# Substitutions in an antibody Fv designed against pyridoxamine 5'-phosphate oxidase

Target, pyridoxamine 5'-phosphate oxidase from Actinoallomurus (possibly one domain): MSSTADGGGGLGRRQCLTLLATVPIGRIVHTDRALPAVTPVTFVLDGDVVTVHAEPTLGAAIGGSIVAFQADDVDPRTMTGWSVTVIGRALFTGGPIPRPCSGPPGRPPALRIPVQHTSGMRLGPR

Starting antibody Fv: VH: QVQLVQSGAEVKKPGASVKVSCKGSGYTFTDYVVHWVRQAPGQRLEWIGEILAALDIKKYNQKFKGRVTLTVDISASTAYMELSSLRSEDTAVYYCARWDAVGKDKESGIWGQGTLVTVSS VL: DVVMTQSPLSLPVTPGEPASISCRSSQSFLSGGRPIVVNWYLQKPGQSPQLLIRGNSYRASGVPDRFSGSGSGTDFTLKISRVEAEDVGVYYCMQAGHRQKTFGQGTKVEIK

A model of the two together, with the target as the first chain:
């Protein structure tokens, strides 16, 4: 099997990005005081950057760190779906969330995770 | 350039089935979800379902449960929507769509031209 | 299922003036506690629908900046800051849940 697909797994990078774009909520997987932590967040995917509206305390805790961001969608009746994890260095810029239009006044700071590595899998019957 | 081209109009009798095709070009077909939507005369748009070709991941509007089958032919870059047990209220224009842009995509909200399906006795 | 209700259903406008279309969901959350997220589409006469706004407030590529989307919870709004003649058509909101998607009734925008 060729390793040219970044991130391994069965899904290519663009397929992973496509799947992420279909859901509004995921989770940041990070470290909080030497323990694993999972923080559910709303997010947008614009281009290949996961952008999360984040409180400054979350931004301070994980800015500059390598984190995982994960989203999924599984239908428990058919047991089919997908899971996508992306890896990137989280950047807490304090700047506005990248948006193509002026929406409601957003909370100012953004946590940005440029997607450096993707891993995705189909769940359920093959 | 990205295009979705659908099969032509069809006239069917109640109880029959129809299969609408949607050929994608100008992009890597297996990288995107194809959505199916219909619009009956004077009615709102109605989402039918979606399929990601590479993984055969499908979702259906529960209203159509048991009557809709979504498939793909990867080698032909073509998605299909089959609706069975047709009723007169299934008369509508049926659209396929690729409505998300990701990565460096410059085009989003791409829809096919629509396929009129008429169900009459 | 989530029902999306648009208001108004018919909106005569004068070019150069602002316009606003409301979309209200019957529920605050989807099954499983996920929030309502809305896309907006414009179907010009004789054409396929085109995406205007994704994810409540993100303008699609190529959409003029006179279009803006906002809202959360059950209430969502599309605004056109200065209507142009090319903006006529039927505007639809859509609840973009990943298990089901639901359109509003449409709002027909036309020039007075």
């Amino acid at each position: 099997m060729s390793s040219t697909a970044d991130g391994g797994g069965g899904l290519g990078r663009r397929q992973c990005l496509t799947l992420l774009a279909t859901v509004p909520i995921g989770r940041i997987v990070h470290t909080d005081r030497a323990l694993p932590a999972v923080t559910p967040v709303t997010f947008v995917l614009d281009g290949d950057v996961v952008t999360v509206h984040a409180e400054p305390t979350l931004g301070a805790a994980i800015g500059g760190s390598i984190v995982a961001f994960q989203a999924d969608d599984v239908d428990p009746r058919t047991m089919t779906g997908w899971s996508v994890t992306v890896i990137g260095r989280a950047l807490f810029t304090g700047g506005p969330i990248p948006r193509p239009c002026s929406g409601p006044p957003g909370r100012p700071p953004a946590l940005r995770i440029p997607v450096q590595h993707t891993s995705g899998m189909r769940l359920g019957p093959r | 350039q990205v295009q979705l081209v659908q099969s032509g109009a069809e006239v069917k009798k109640p109880g029959a089935s129809v299969k609408v095709s949607c050929k994608g070009s100008g992009y890597t077909f297996t990288d995107y979800v194809v959505h199916w939507v219909r619009q009956a005369p004077g009615q709102r748009l109605e989402w039918i379902g979606e399929i990601l070709a590479a993984l055969d991941i499908k979702k259906y509007n529960q209203k159509f449960k048991g009557r809709v089958t979504l498939t793909v032919d990867i080698s032909a870059s073509t998605a299909y929507m089959e609706l069975s047990s047709l009723r007169s209220e299934d008369t509508a224009v049926y659209y396929c769509a690729r409505w998300d842009a990701v990565g460096k995509d410059k085009e989003s909200g791409i829809w096919g031209q629509g396929t009129l399906v008429t169900v009459s006795s | 299922d989530v029902v999306m209700t648009q208001s108004p259903l018919s909106l005569p406008v004068t070019p150069g003036e602002p316009a606003s279309i409301s979309c209200r969901s019957s529920q605050s959350f989807l099954s499983g506690g996920r929030p309502i997220v809305v896309n907006w589409y414009l179907q010009k006469p004789g054409q396929s629908p085109q995406l205007l706004i994704r994810g409540n407030s993100y303008r699609a590529s190529g959409v003029p900046d006179r279009f803006s989307g906002s809202g959360s919870g059950t209430d969502f709004t599309l605004k056109i800051s200065r209507v142009e003649a090319e903006d006529v058509g039927v505007y639809y909101c859509m609840q973009a849940g990943h298990r089901q998607k639901t359109f509003g009734q449409g709002t027909k925008v036309e020039i007075k």

Binder residues are marked HC (heavy chain) or LC (light chain), and unmarked residues are the target's. Numbering is sequential along each chain. All structures and effects came from comparing computed models, and none was measured.

The site combined charged and nonpolar surfaces. At the start, the HC lay against the helix bearing Arg14, Thr18 and Leu19, while the LC covered Pro24, Ile25, Val44 and Pro100. HC Lys59 and LC Arg99 both formed salt bridges with Asp73. This design was the first baseline, meaning the best design so far, on which each trial was built and against which it was judged.

Trial 1. HC K59D, HC V102Y and LC R54L together were expected to reduce affinity sharply. HC Lys59 had paired with Asp73, HC Val102 had contacted Arg14 and Leu17, and LC Arg54 had grazed Leu45. No reliable pose emerged. An acid facing Asp73 is a plausible liability, although its effect was not isolated.

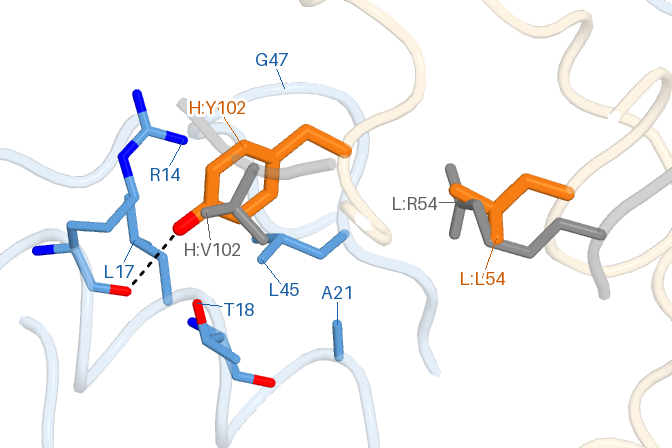
HC V102Y and LC R54L near Arg14, Leu17 and Leu45, with old side chains gray, new ones orange and target residues blue. The close-ups each come from a single predicted structure, whose polar contacts are dashed; the discussion ignores those that don't recur across predictions.

Trial 2. With HC T30D, LC Y58K and LC H98N, affinity was expected to fall. HC Thr30 had only brushed Gln15, but LC Tyr58 had rested on Val44 and Pro100, and LC His98 on Val23 and Asp73. Removing both rings may have cost packing, though the new arrangement was uncertain.

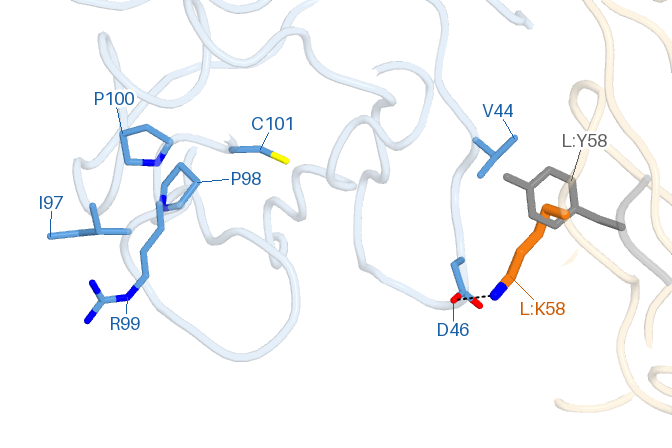
LC Y58K beside Val44, Asp46 and Pro100.

Trial 3. HC V102I and HC G103Q, in CDR-H3, were expected to leave affinity about the same. The larger HC Ile102 touched Arg14, Leu17, Leu45 and Gly47 but lacked valine's backbone hydrogen bond to Arg14. The backbone bond from HC position 103 moved from Gly47 to Leu45, and LC Arg34 gained a salt bridge with Asp72. The added contacts brought no clear advantage, and the baseline stood.

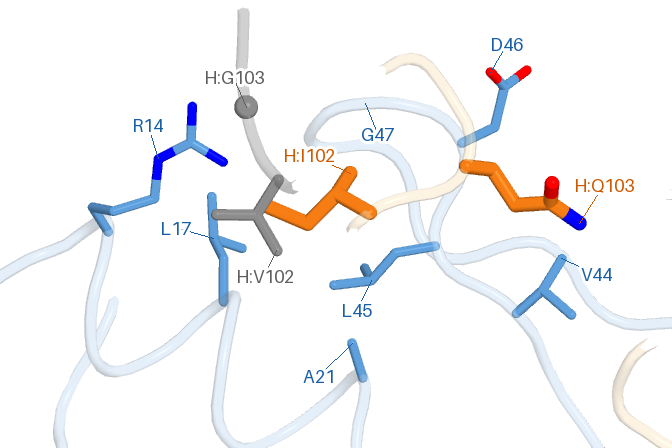
HC V102I and HC G103Q among Arg14, Leu17, Leu45 and Gly47.

Trial 4. Combining HC L55Q, HC K59E and LC R99H was expected to reduce affinity. HC Leu55 had lain against Leu11, and the other two positions had supplied both salt bridges to Asp73. The variant could not be placed reliably, but reversing one charge and largely removing the other probably left that acid without partners.

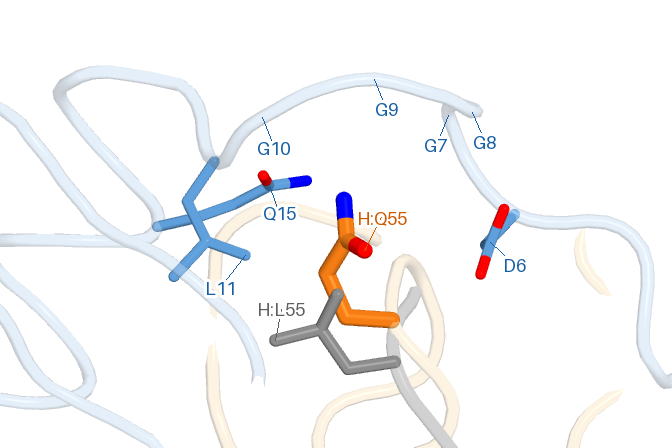
HC L55Q near Gly10, Leu11 and Gln15.

Trial 5. HC K104I, HC D105E and LC S31E lowered the expected affinity. HC Asp105 had formed a salt bridge with Arg14, which HC Lys104 scarcely reached, and LC Ser31 had no regular partner. Glutamate preserves aspartate's charge, so without a dependable pose the contacts offered no clear explanation.

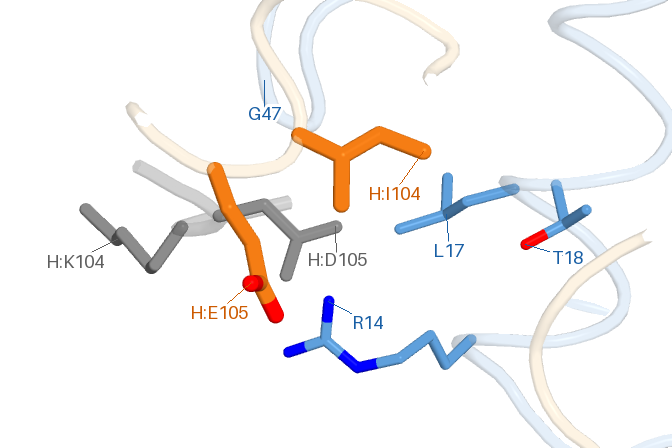
HC K104I and HC D105E laid onto the baseline pose, near Arg14 and Thr18.

Trial 6. HC L55F, HC K59R and HC G103K were expected to weaken binding. The original residues had engaged Leu11 and Arg122, Asp73, and the Gly47 backbone, respectively. Glycine permits loop conformations that lysine disfavors, but the new contacts were unresolved and no single substitution could be blamed.

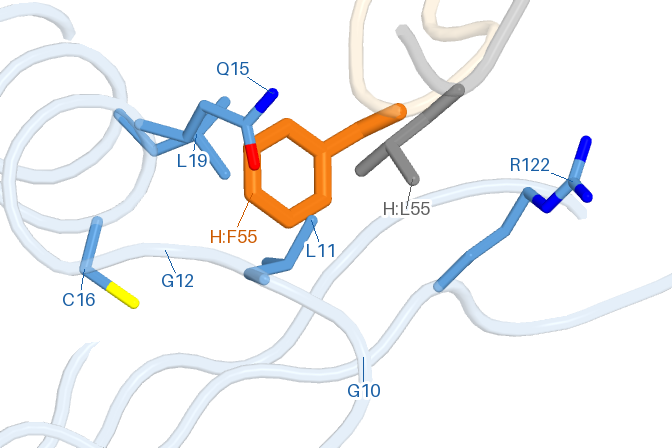
HC L55F laid onto the baseline pose, near Leu11, Leu19 and Arg122.

Trial 7. For LC R54Y, LC Y58K and LC H98N, the prediction was reduced affinity. LC Arg54 had made only marginal contact with Leu45, and the variant's pose was uncertain. The other two substitutions recurred from trial 2, suggesting that one or both were unfavorable, perhaps through lost packing near Val44 or Val23.

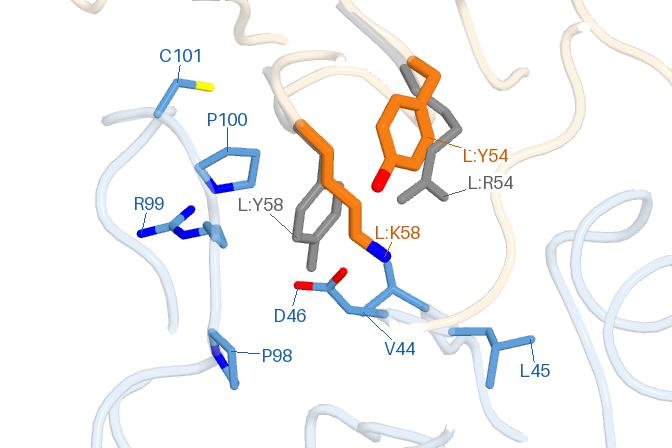
LC Y58K and LC R54Y laid onto the baseline pose, near Val44, Leu45 and Pro100.

Trial 8. HC T30N, LC P35S and LC Y58N were expected to reduce affinity. HC Thr30 had been peripheral, whereas LC Pro35 had covered Ile25 and LC Tyr58 had covered Val44 and Pro100. Small polar side chains probably suited these nonpolar surfaces poorly, though no trustworthy pose confirmed it.

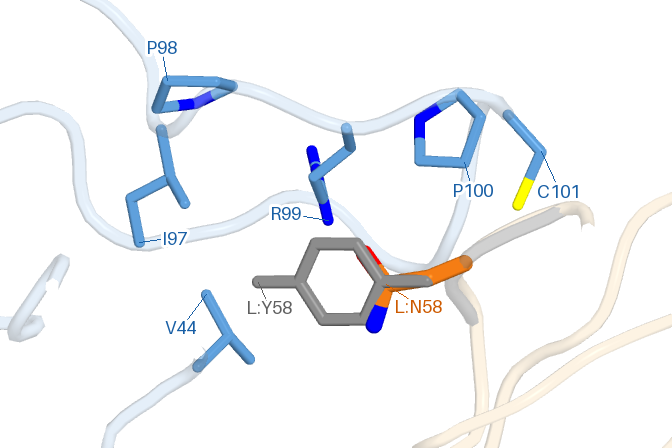
LC Y58N laid onto the baseline pose, near Val44 and Pro100.

Trial 9. HC D56N alone left the expected affinity essentially unchanged. A glancing contact with Arg122 disappeared. Elsewhere, Arg14 lost its hydrogen bonds from HC Tyr32 and HC Val102 and its salt bridge with HC Asp105, suggesting that these particular links were dispensable. The substitution was not kept.

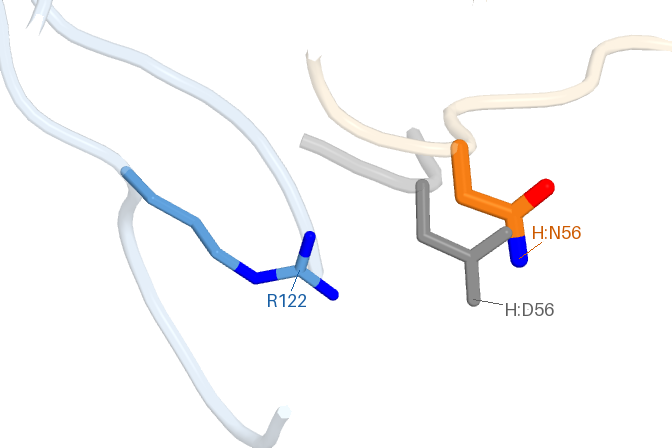
HC D56N beside Arg122.

Trial 10. Pairing HC D105R with LC Y58R was expected to reduce affinity. The first put a positive charge where an acid had met Arg14, and the second put one where a ring had met Val44 and Pro100. Repulsion and poorer packing were both plausible, but the resulting geometry was uncertain.

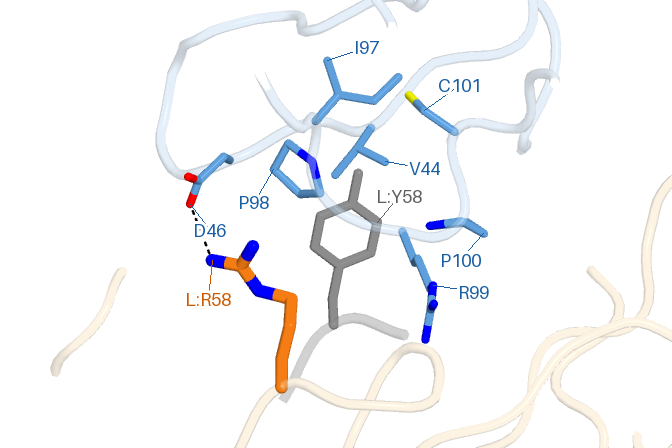
LC Y58R near Val44, Asp46 and Pro100.

Trial 11. LC Y58V, in CDR-L2, was expected to enhance affinity. Valine kept the contact with Val44 and gave up Pro100. The pose shifted, and LC Arg34 no longer sat close to the like-charged Arg27. Retaining nonpolar packing while easing that repulsion may explain the gain. This variant became the baseline.

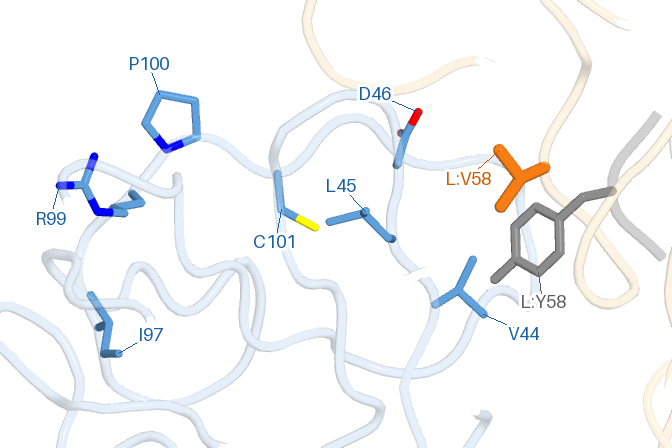
LC Y58V near Val44, Leu45 and Pro100.

Trial 12. LC R54N with LC R99Y was expected to reduce affinity greatly. In the new baseline, the framework residue LC Arg54 had hydrogen-bonded to the Leu45 backbone, while LC Arg99 had held Asp73 and the Val74 backbone. No convincing pose remained. Asparagine lacks arginine's reach and tyrosine its charge, so either could have contributed.

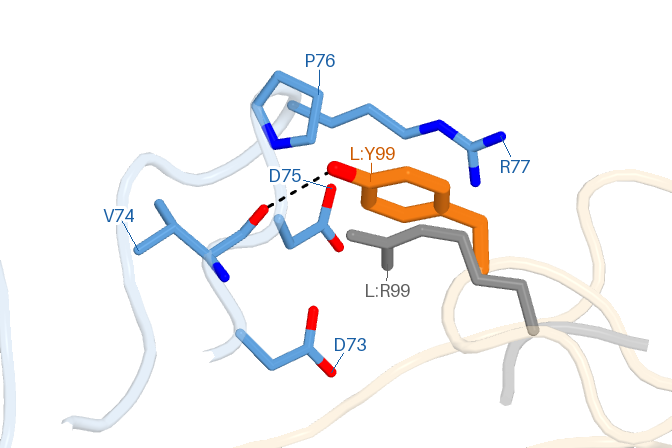
LC R99Y beside Asp73, Val74 and Asp75.

Trial 13. HC D105T on its own caused a large drop in expected affinity. Threonine cannot reproduce aspartate's salt bridge with Arg14, and the complex was no longer modelled with confidence. Because that bridge had vanished harmlessly in trial 9, its loss is an incomplete explanation. The branched side chain may also have disturbed CDR-H3.

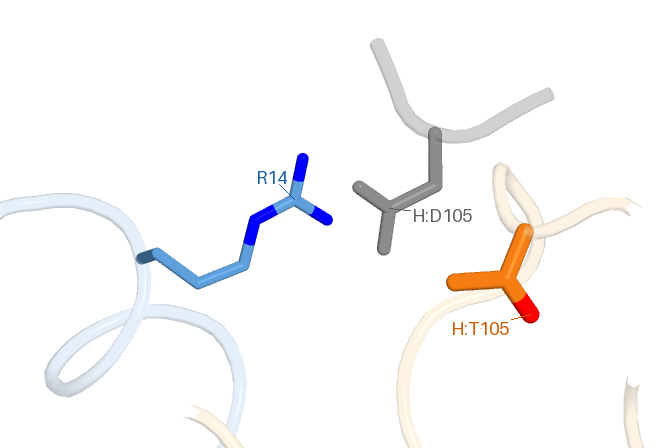
HC D105T beside Arg14.

Trial 14. HC L55F, LC V58Y and LC A96V together were expected to enhance affinity greatly. In a shifted pose, HC Phe55 lay along the helix at Gln15, Thr18 and Leu19, whereas leucine had touched Leu11, Leu19 and Arg122. LC Val58 had reached only Val44, but LC Tyr58 nestled among Thr42, Phe43, Val44, Val52 and His53 and hydrogen-bonded to the backbones of Thr42 and His53. LC Val96 just reached Pro24, where alanine had no steady contact, and HC Asp31 and HC Tyr32 stopped packing against Arg14.

The starting design had carried the same tyrosine without this fit, and HC L55F had been part of an unfavorable set in trial 6, so the benefit probably depended on context. All three substitutions entered the baseline.

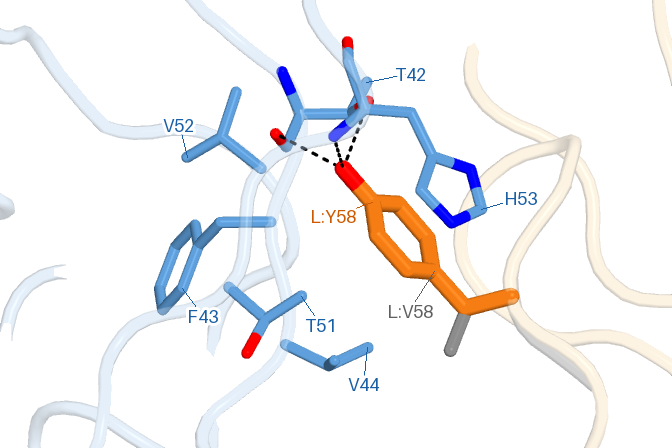
LC V58Y among Thr42, Phe43, Val44, Val52 and His53, with the old binder laid onto the new pose.

Trial 15. HC I57N and LC R99L were expected to reduce affinity steeply. HC position 57 made only light contacts, including Trp82, before and after. LC Arg99, however, had formed salt bridges with both Asp73 and Asp75, and leucine merely grazed Asp75. The pose moved, and HC Phe55 left Thr18. Lost charge pairing was the likelier cause.

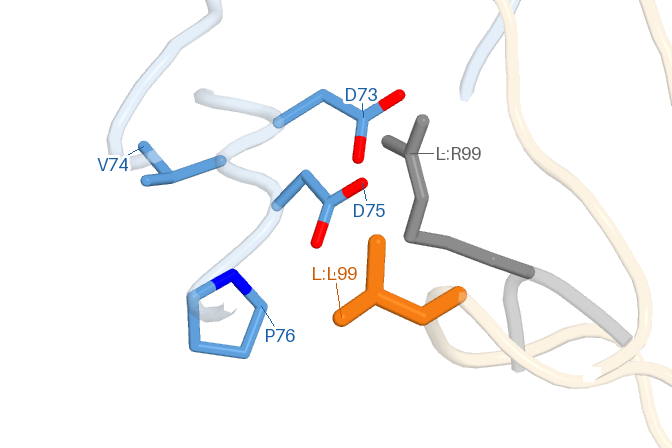
LC R99L beside Asp73 and Asp75.

Trial 16. With HC F55Y and LC V37M, much lower affinity was expected. HC Tyr55 left the helix face for Leu11 and Arg122, while LC Met37 touched Pro24 and Thr42 instead of Pro24 and Ile25. As the pose shifted, hydrogen bonds from LC Ser57 to His53 and from LC Tyr58 to the Thr42 backbone were lost. The added hydroxyl may have been hard to bury, or the longer methionine may have displaced the LC.

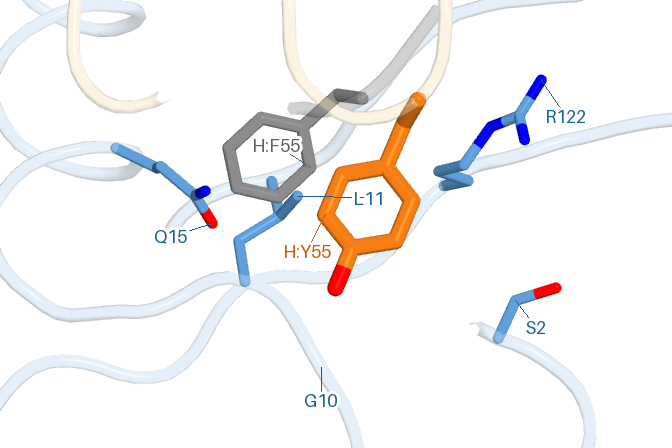
HC F55Y near Leu11, Gln15 and Arg122, with the old binder laid onto the new pose.

Trial 17. HC V33S and LC P35M were expected to enhance affinity. HC Ser33 gave up valine's contact with Thr22, whereas LC Met35 kept proline's contact with Ile25 and extended to Pro40 and Val41. LC Val96 settled against Pro24, and HC Gly103 lost its backbone bond to Gly47. Methionine's broader nonpolar coverage probably outweighed the losses, though it was not tested alone. Both substitutions were kept.

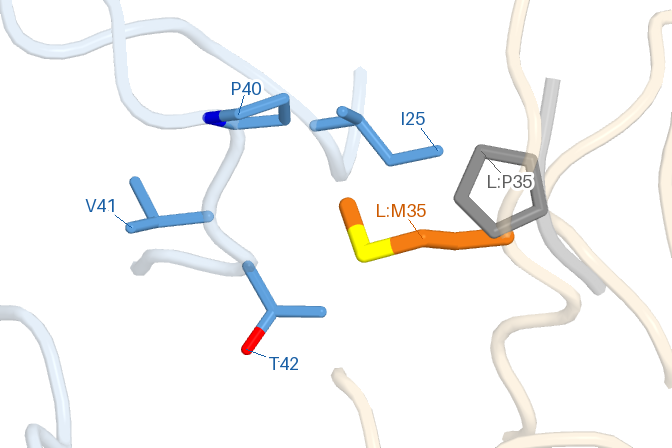
LC P35M beside Ile25, Pro40 and Val41.

The best design overall came from trial 17 and was expected to bind far more tightly than the start. It differed by HC V33S, HC L55F, LC P35M and LC A96V, with LC position 58 back at tyrosine.

Final sequence: VH: QVQLVQSGAEVKKPGASVKVSCKGSGYTFTDYSVHWVRQAPGQRLEWIGEILAAFDIKKYNQKFKGRVTLTVDISASTAYMELSSLRSEDTAVYYCARWDAVGKDKESGIWGQGTLVTVSS VL: DVVMTQSPLSLPVTPGEPASISCRSSQSFLSGGRMIVVNWYLQKPGQSPQLLIRGNSYRASGVPDRFSGSGSGTDFTLKISRVEAEDVGVYYCMQVGHRQKTFGQGTKVEIK

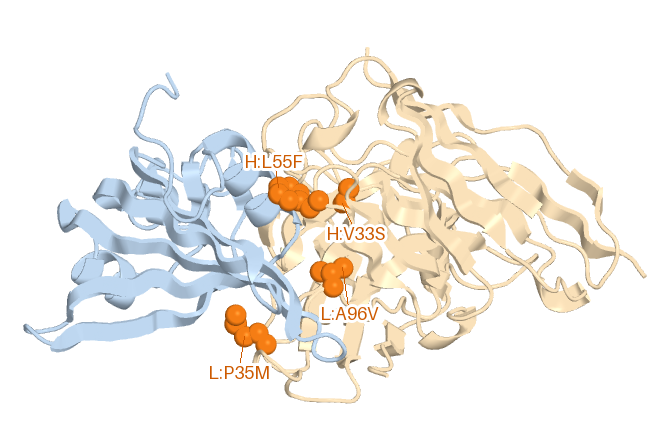
The final complex, with the target pale blue, the binder pale orange and side chains that differ from the start as orange spheres.

For this target, the predictions favored nonpolar packing supported by matched charges. On the helix, they favored phenylalanine at HC 55 and leucine at HC 52 around Thr18, with HC Thr28 and HC Asp31 meeting Arg14. The surface spanning Pro24, Ile25, Pro40 and Val41 suited methionine at LC 35 and valines at LC 37 and LC 96. At LC 58, valine did better in the early setting, but the best pose used tyrosine to pack and hydrogen-bond between Thr42 and His53. The acidic pair Asp73 and Asp75 called for arginine at LC 99, supported by lysine at HC 59.

The predictions also favored keeping aspartate at HC 105, where threonine alone was costly. Other things to avoid, inferred only from combined substitutions, were acids at HC 59, loss of charge at LC 99, lysine, arginine or asparagine at LC 58, replacement of LC Arg54, and tyrosine at HC 55 paired with methionine at LC 37.